# A nanobody against a bacterial gamma-glutamylcyclotransferase family protein

A glutamate lies on a β-strand among leucine and valine side chains, a negative charge in largely nonpolar surroundings. It marks the site considered here, on a gamma-glutamylcyclotransferase family protein from Betaproteobacteria. The binder is a nanobody (VHH) of 114 residues. Every structure and binding effect described below is a computed prediction, with no measurement behind it.

Target sequence: MPNLVFVFGTLKEGFPNFTTNKGVRVGGTFMTVERYPLYLVGERFTPWLVDAAGEGEQVVGQVFEVDEPALAAMDALERITEPDGYRRVTLEVETLGDAQRTTLGVQVYIKPREQLTPTEVRLGPLQEYTLEHAKLYRRRSL

Starting nanobody: DVQLQESGGGLVQAGGSLRLSCAASGSISSFLAIGWWRQAPGKEREFVARIFRDGSTQLADSVKGRFTISIDSAENTLALQMNRLKPEDTAVYYCFAILRRQYWGQGTQVTVSS

Predicted starting complex, target first:
Amino acid sequence: MPNLVFVFGTLKEGFPNFTTNKGVRVGGTFMTVERYPLYLVGERFTPWLVDAAGEGEQVVGQVFEVDEPALAAMDALERITEPDGYRRVTLEVETLGDAQRTTLGVQVYIKPREQLTPTEVRLGPLQEYTLEHAKLYRRRSL
Amino acid sequence: DVQLQESGGGLVQAGGSLRLSCAASGSISSFLAIGWWRQAPGKEREFVARIFRDGSTQLADSVKGRFTISIDSAENTLALQMNRLKPEDTAVYYCFAILRRQYWGQGTQVTVSS
């Protein structure tokens, strides 16, 4: 069965890692129902959604339907089995700019709060990761 | 919960046409999207086509120019017109809808013989 995945950073359509995202886009734009901190972190300016609900902003992003192979590729990119990687969790998003607001349960790649060293925050909290932000992004070497 | 029921599957020779229908228990106009996925034997489900609430459509590259997706608002049904069918179109076709989660029909078999 395909999964619904919310992407807020480099996996978005038009962004640096979109070629890894083999999902089928659910049209429109979405934002998180809860607030979360979205930062650019470290020397690679990596966009982190931090697992601190109630802090930051409602974060804007995109939703994709991904089958099992597509999900595995995204999991590998986000390194979910590594100690310093993201974790894939469930949260709610809602339609943005639609007269009929619809809430949708989705999976998202989030960073545990404990991984964040405050001095590594370069920018944020952000409501939206933009193409201007993406110009700063560097891929992990290796 | 949304209930979806497919119909219109069957056996057809290559080059032929079929029209699939999907009846929904809820108003199709309220869904974020409604469409079709298919699954060939031994393969993962693959996206075929869908209509979004704003009326825009998306089709997989493998079916563009051959398949047309539409909604009959009066009948509250989704249709997939499949033309110029090929043996590789053989699959179980699943109606799906997105509202608060994904909902799936039970599937209808399409078999395209050479």
């Amino acid at each position: 069965m395909p999964n619904l995945v919310f992407v807020f950073g480099t996996l978005k359509e038009g962004f640096p890692n979109f070629t890894t995202n083999k999902g089928v886009r659910v049209g429109g734009t979405f934002m998180t129902v809860e607030r979360y901190p979205l930062y650019l972190v470290g020397e690679r300016f990596t966009p982190w959604l931090v697992d601190a609900a109630g802090e930051g902003e409602q974060v804007v992003g995109q939703v994709f339907e991904v089958d099992e192979p597509a999900l595995a590729a995204m999991d590998a990119l986000e390194r979910i089995t590594e100690p310093d990687g993201y974790r894939r969790v469930t949260l709610e998003v809602e339609t943005l700019g639609d007269a009929q607001r619809t809430t949708l349960g989705v999976q998202v790649y989030i960073k545990p709060r404990e991984q964040l060293t405050p001095t590594e925050v370069r920018l944020g909290p952000l409501q939206e990761y933009t193409l201007e932000h993406a110009k700063l992004y560097r891929r992990r070497s290796l | 919960d949304v209930q979806l029921q497919e119909s219109g599957g069957g056996l057809v020779q290559a080059g032929g046409s079929l029209r699939l229908s999907c009846a929904a228990s809820g108003s199709i106009s309220s869904f974020l999207a409604i469409g079709w996925w298919r699954q060939a034997p031994g393969k993962e489900r693959e996206f075929v086509a869908r209509i979004f609430r704003d009326g825009s459509t998306q089709l997989a590259d493998s079916v563009k120019g051959r398949f047309t997706i539409s909604i009959d608002s009066a009948e509250n049904t989704l249709a997939l017109q499949m033309n110029r069918l090929k043996p590789e179109d053989t699959a179980v076709y699943y109606c799906f809808a997105i509202l608060r989660r994904q909902y799936w029909g039970q599937g209808t078999q399409v078999t395209v013989s050479s």

Residues are numbered sequentially along each chain, without an antibody numbering scheme. The glutamate is target E65. In the starting model, the nanobody's W37, F96, I98 and Q102 pack against it, and R50 pairs with its charge. To one side, the nanobody's CDR2 meets the target's V24–G27 loop and the region around target D98.

Each variant is built on the baseline, the best design up to that point, and is compared with it. All substitutions are in the nanobody.

## 1. I98L

With I98L, the design ranks about the same, and the baseline is unchanged. This CDR3 isoleucine packs against target V26, E65 and L104. Leucine keeps V26 and L104 but lets go of E65, while the nanobody's R53 gains a hydrogen bond to target Q100. The two isomers offer similar nonpolar bulk, which seems to suffice here.

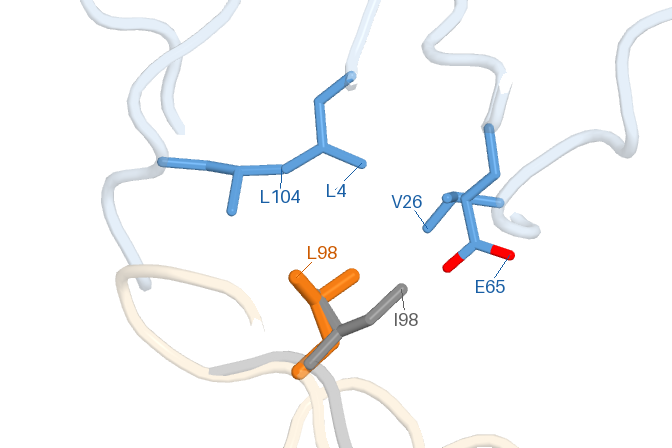
I98L beside target L4, V26, E65 and L104, with the old side chain in gray, the new one in orange and target residues in blue. Here and below, any dashes link polar atoms that lie close in one sampled model; a bond that most other predictions lack is treated as absent in the text.

## 2. R50T

The R50T variant ranks far worse and is dropped. In CDR2, R50 forms a salt bridge with target E65, packs on V24, and hydrogen-bonds to the backbone of V24 and R25. The variant cannot be placed on the target with confidence. Threonine is short and neutral, so it probably cannot link the glutamate to the loop as arginine does.

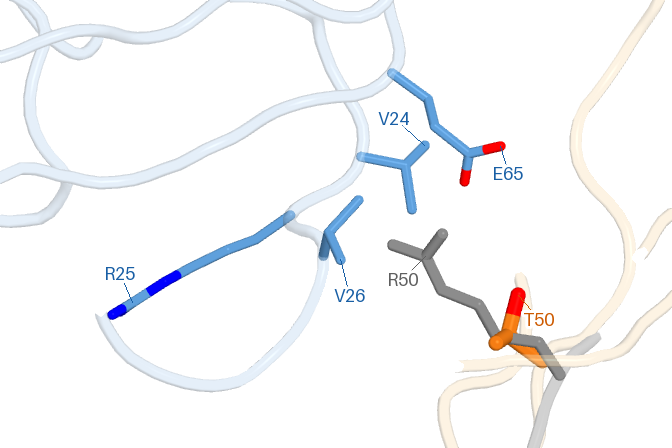
R50T overlaid on the baseline pose, with target V24, R25, V26 and E65.

## 3. Q58Y

Q58Y is predicted to destabilize the complex greatly, so glutamine stays. This CDR2 residue only grazes target V24 and R25, yet the tyrosine variant has no reliable binding geometry. So light a contact does not explain so large a loss.

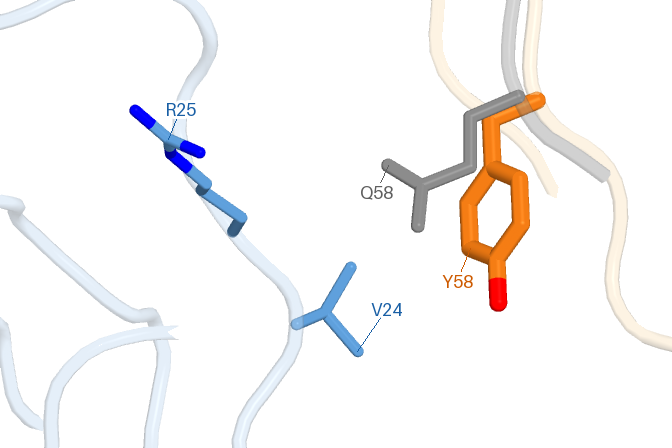
Q58Y near target V24 and R25.

## 4. R53V and R100Y

Together, R53V and R100Y rank far worse, and neither is kept. In CDR2, R53 makes a salt bridge with target D98, packs on Q100, and hydrogen-bonds to T102 and the Q100 backbone. The nanobody's R100, in CDR3, only skims target T103–G105. The variant's placement is uncertain. Valine can supply none of R53's polar bonds, which makes it the likelier cause, but the pair does not separate the two effects.

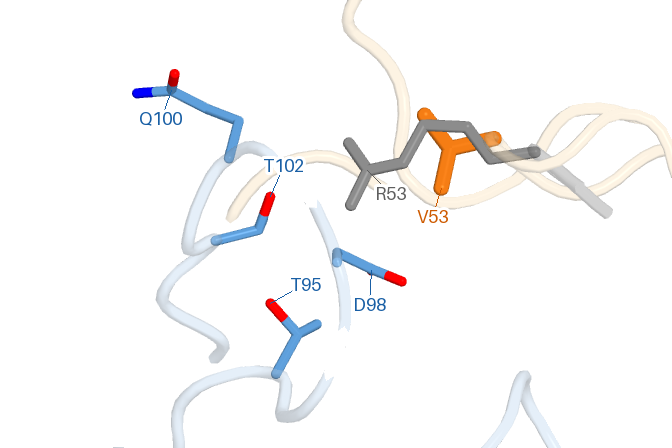
R53V with target T95, D98, Q100 and T102.

## 5. S30N, F52Y and L99I

The combination of S30N, F52Y and L99I ranks worse and is set aside. In the baseline, S30 of CDR1 brushes target Q100, F52 of CDR2 packs on V26 and G27, and L99 of CDR3 lies lightly against T102–L104. All three changes are chemically modest, but no trustworthy pose emerges, and the loss cannot be assigned to any one of them.

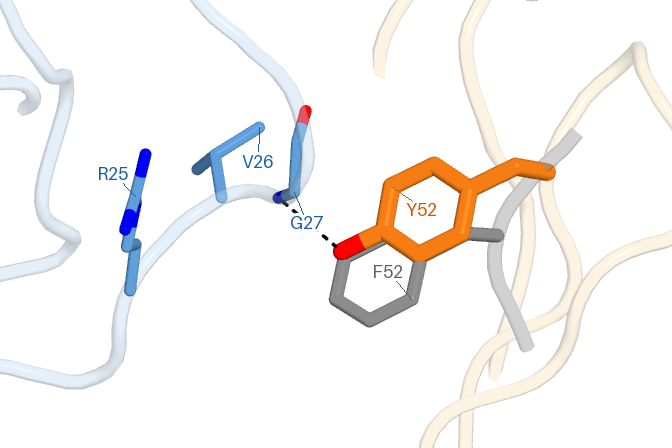
F52Y beside target R25, V26 and G27.

## 6. R53S

R53S ranks far worse, leaving the baseline in place. The model no longer settles on an arrangement for the complex. Serine can form hydrogen bonds, but it lacks the charge to pair with target D98 and probably the reach for Q100 and T102. This lone substitution shows that losing R53 can be enough for a large predicted penalty.

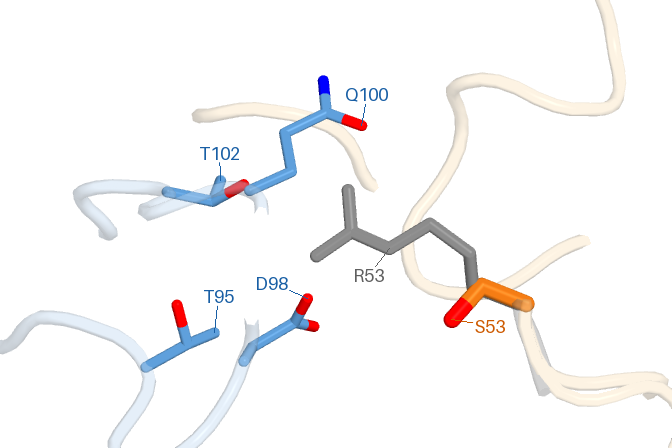
R53S overlaid on the baseline pose, with target T95, D98, Q100 and T102.

## 7. S29L, T57I and L99D

A variant carrying S29L, T57I and L99D ranks better and becomes the baseline. Positions 29 in CDR1 and 57 in CDR2 make no lasting contact with the target before or after. D99 skims target T102–L104 much as leucine does. Some packing even disappears, between the nanobody's L32 and target T102, and from its F96 and I98 to target E65. The contacts do not account for the gain, and the credit stays with the set.

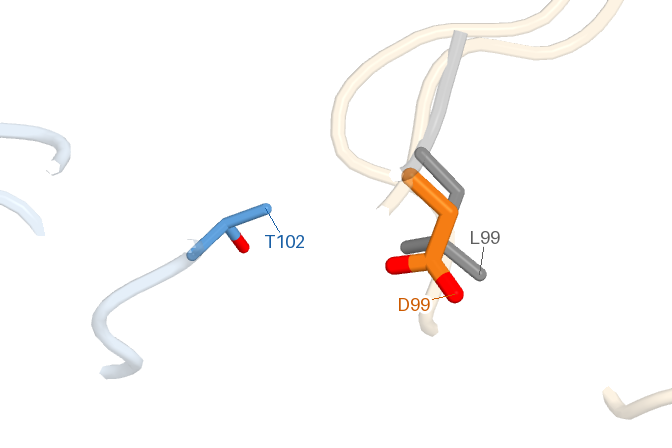
L99D near target T102.

## 8. S30G, R53K and Q58R

Combining S30G, R53K and Q58R is predicted to destabilize the complex severely, and all three are discarded. S30 and Q58 touch the target only lightly, whereas R53 is engaged with target D98, Q100 and T102. The variant has no dependable pose. Lysine preserves the charge but lacks the broad guanidinium group that can bond to several partners at once. That may matter, although the other two substitutions could also be responsible.

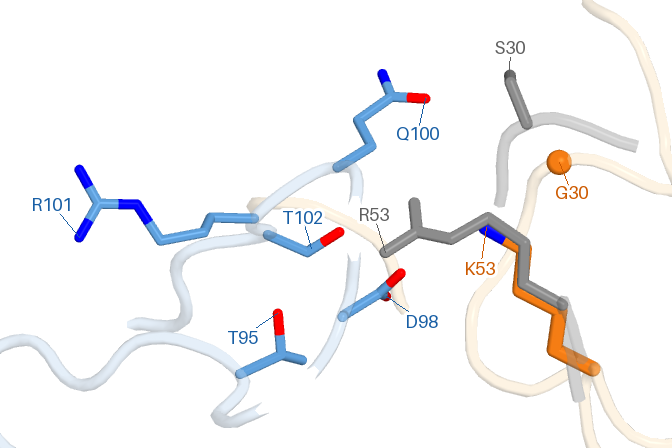
R53K and S30G, with target T95, D98, Q100, R101 and T102.

## 9. D99A, R101Q and Q102I

With D99A, R101Q and Q102I, all in CDR3, the design ranks far worse, and the baseline holds. D99 grazes target T102–L104, and the nanobody's R101 grazes L104. Q102 packs on target L4 and hydrogen-bonds to E65. The variant removes two charges and that hydrogen-bonding amide, and its position on the target is unresolved. Which change matters cannot be read from this comparison.

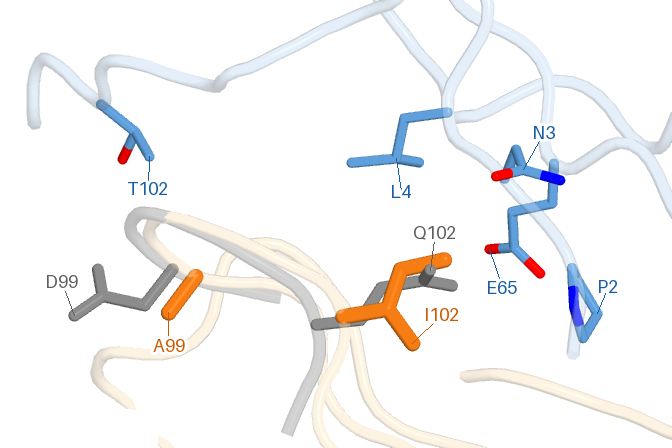
Q102I and D99A, with target P2, N3, L4, E65 and T102.

## 10. F52Y

F52Y ranks far better and is carried into the baseline. Tyrosine keeps the ring's packing on target V26 and G27 and adds a hydrogen bond to the G27 backbone. The nanobody's F96 also regains its contact with target E65. Glycine leaves its backbone accessible, so a hydroxyl at the tip of the ring plausibly finds a partner without sacrificing packing.

The same substitution is part of variant 5, which ranks worse. Its companions there, or the earlier baseline, may mask the benefit.

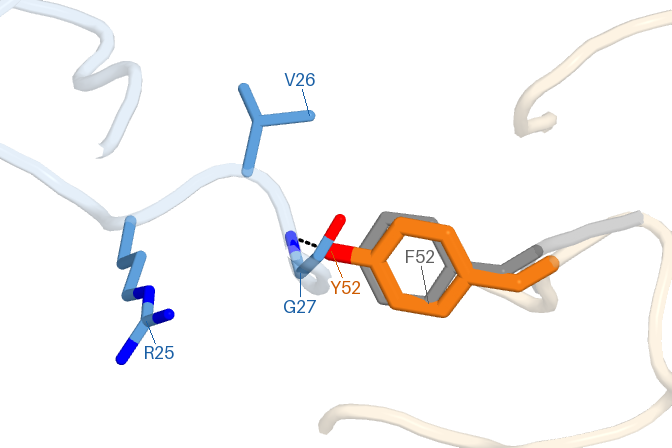
F52Y with target R25, V26 and G27.

## 11. R101Q and Q102I

The pair R101Q and Q102I is predicted to stabilize the complex, and both join the baseline. In the preceding model, Q102 packs on target L4 but no longer hydrogen-bonds to E65. Isoleucine packs on both, while position 101 shifts its glancing contact from target L104 to L4.

Elsewhere, the nanobody's W37 gains a hydrogen bond to target E65, its L32 packs on L104, and its R45 packs on M1. Its Y52 loses contact with target V26, and its Q58 loses a hydrogen bond to the R25 backbone.

A nonpolar side chain may suit the surface formed by L4 and the stem of E65, though neither substitution is tested alone. Variant 9 contains the same pair, so its poor result may reflect D99A or the absence of Y52.

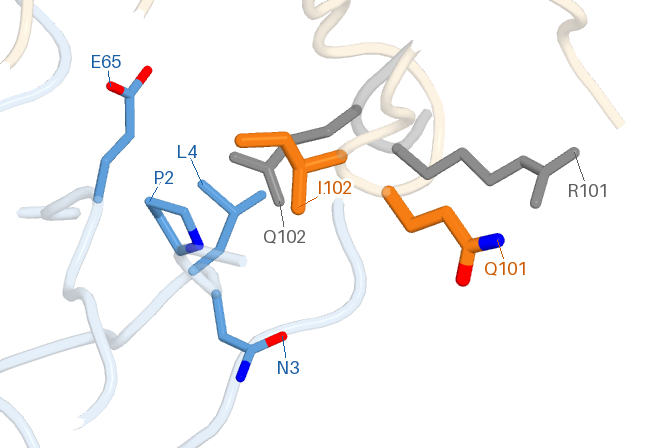
Q102I and R101Q, with target P2, N3, L4 and E65.

## 12. R50F

R50F ranks far worse, and arginine is retained. Here R50 still pairs with target E65 and hydrogen-bonds to the R25 backbone. Phenylalanine can do neither, and the variant yields no convincing pose. Since small threonine and large phenylalanine both fare badly, the position appears to need arginine's charge and hydrogen-bond donors more than its bulk.

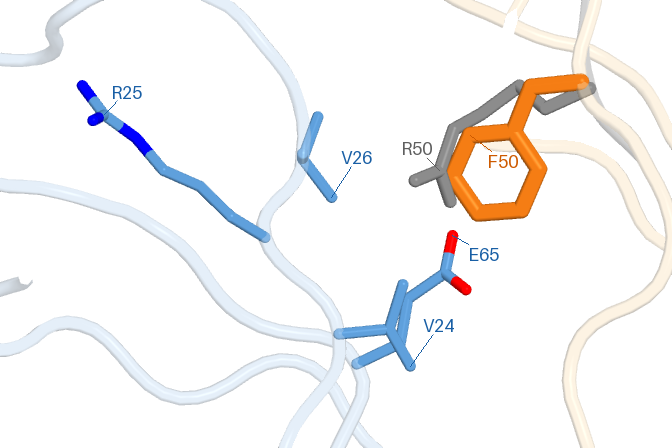
R50F overlaid on the baseline pose, with target V24, R25, V26 and E65.

## 13. D54S and D99F

Introducing D54S and D99F gives a design that ranks far worse and is not pursued. Position 54, in CDR2, has no stable target contact with either side chain, and F99 skims target T102–L104 as aspartate does.

The differences appear farther away. The nanobody's R45 loses its packing and salt bridge with target D67, and its E44 comes close to that like-charged aspartate. Its L32 also leaves target L104. Trading attraction for repulsion at D67 could contribute to the loss, but how either substitution brings this about is unclear.

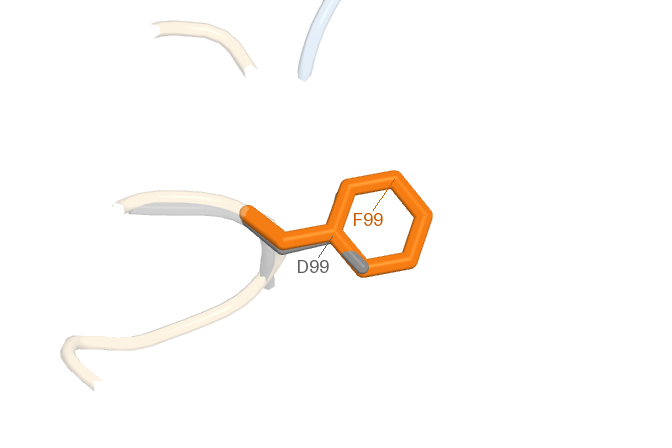
D99F, with no target residue close enough to be drawn.

## 14. Q58E and I98Y

Q58E with I98Y is predicted to destabilize the complex strongly, so the baseline stands. Q58 sits at the fringe of target V24 and R25, while I98 now packs among L4, V26 and L104. The variant cannot be positioned reliably. Tyrosine may be too large for a space that accepts isoleucine or leucine, but position 58 is also sensitive, as Q58Y shows, so either change could be at fault.

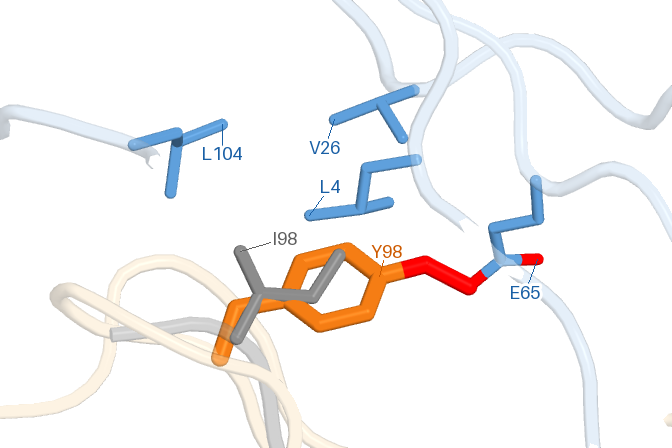
I98Y among target L4, V26, E65 and L104.

## 15. D99Y

Under D99Y the design ranks essentially level with the baseline, and aspartate remains. Tyrosine makes the same faint contact with target T102–L104, and the nanobody's L32 loses its packing on L104. Position 99 therefore seems not to require a negative charge. Its tolerance of a ring casts some suspicion on D54S in variant 13, although phenylalanine and tyrosine need not behave alike.

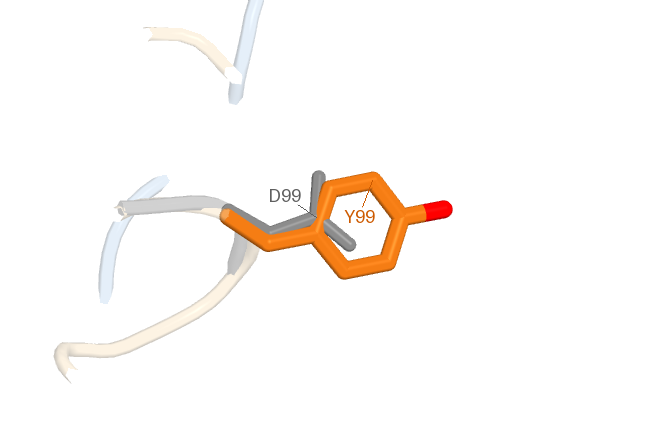
D99Y, with no target residue near enough to appear.

## 16. F96Y, I98K and I102A

The CDR3 substitutions F96Y, I98K and I102A together rank far worse, and none is adopted. In the baseline, F96 packs on target E65, I98 on L4, V26 and L104, and I102 on L4 and E65. No credible pose is found for the variant. Lysine brings a charge to a nonpolar patch, alanine removes packing surface, and tyrosine adds a hydroxyl that must be accommodated. Any of these could contribute.

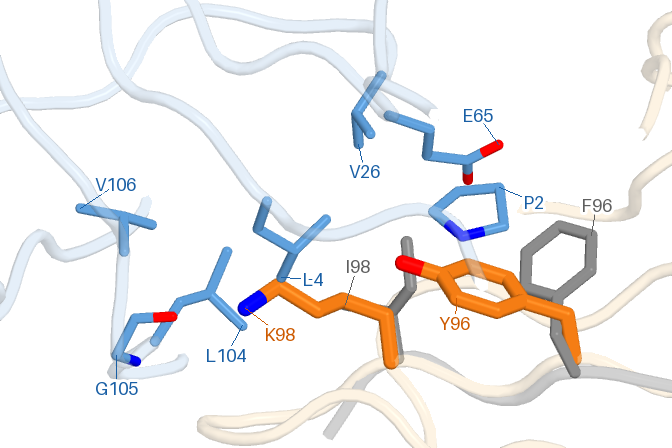
I98K and F96Y overlaid on the baseline pose, with target residues including L4, V26, E65 and L104.

## 17. R100A

R100A leaves the ranking much as it is, and the baseline keeps arginine. In this model, the nanobody's R100 forms a salt bridge with target E92 and a main-chain hydrogen bond with G105. Alanine gives up the salt bridge but preserves the main-chain bond, which needs no particular side chain. The nanobody's L32 and I98 also lose their packing on target L104. Unlike the bridges made by R50 and R53, this one appears dispensable, perhaps because water competes well for charges at the rim of an interface.

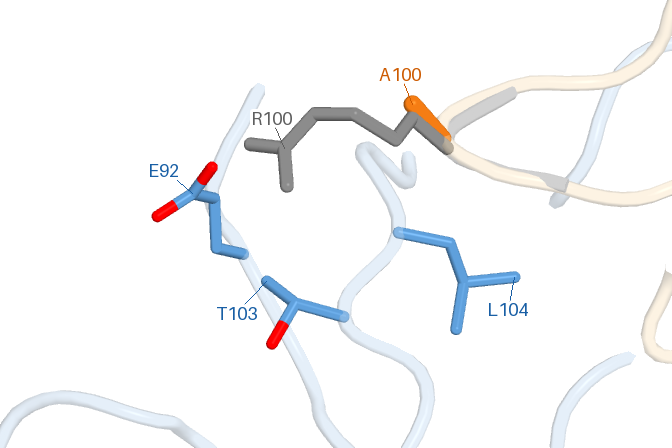
R100A with target E92, T103 and L104.

## The resulting design

The best design overall is variant 11, which carries S29L, F52Y, T57I, L99D, R101Q and Q102I. It ranks far better than the starting nanobody, and its interface is predicted with confidence.

Final nanobody: DVQLQESGGGLVQAGGSLRLSCAASGSILSFLAIGWWRQAPGKEREFVARIYRDGSIQLADSVKGRFTISIDSAENTLALQMNRLKPEDTAVYYCFAIDRQIYWGQGTQVTVSS

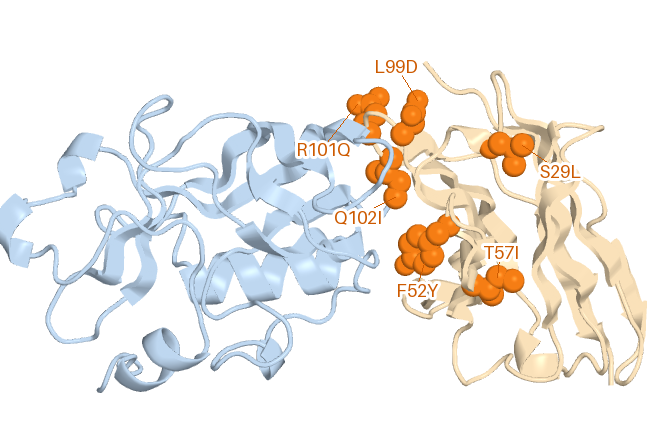
The whole final complex, with the target in pale blue, the nanobody in pale orange and the side chains that differ from the start as orange spheres.

## What the target wants from a binder

The predictions favor a polar CDR2 with long side chains. Arginine at 50 links target E65 to the R25 backbone, and arginine at 53 engages target D98, Q100 and T102. Tyrosine at 52 both packs on target G27 and bonds to its backbone, and it gives the clearest gain from a single substitution.

In CDR3, the models favor aliphatic packing: isoleucine or leucine at 98 against target V26 and L104, and isoleucine at 102, in company with Q101, against L4 and E65. The nanobody's F96 and W37 also flank target E65. Its L32 covers target F30, T95 and L104, its F47 rests on V24, its W104 meets M1 and P2, and its R45 pairs with D67. These supporting positions are not varied individually, so their importance is inferred from contacts alone.

There is more latitude at the rim, where tyrosine at 99 or alanine at 100 changes little. The predictions argue against replacing R50 or R53, and against tyrosine at 58 despite that position's slight contact. Less firmly, because the evidence comes from combined substitutions, they discourage a ring or a charge at 98, a small side chain at 102, and changes that bring the nanobody's E44 close to target D67.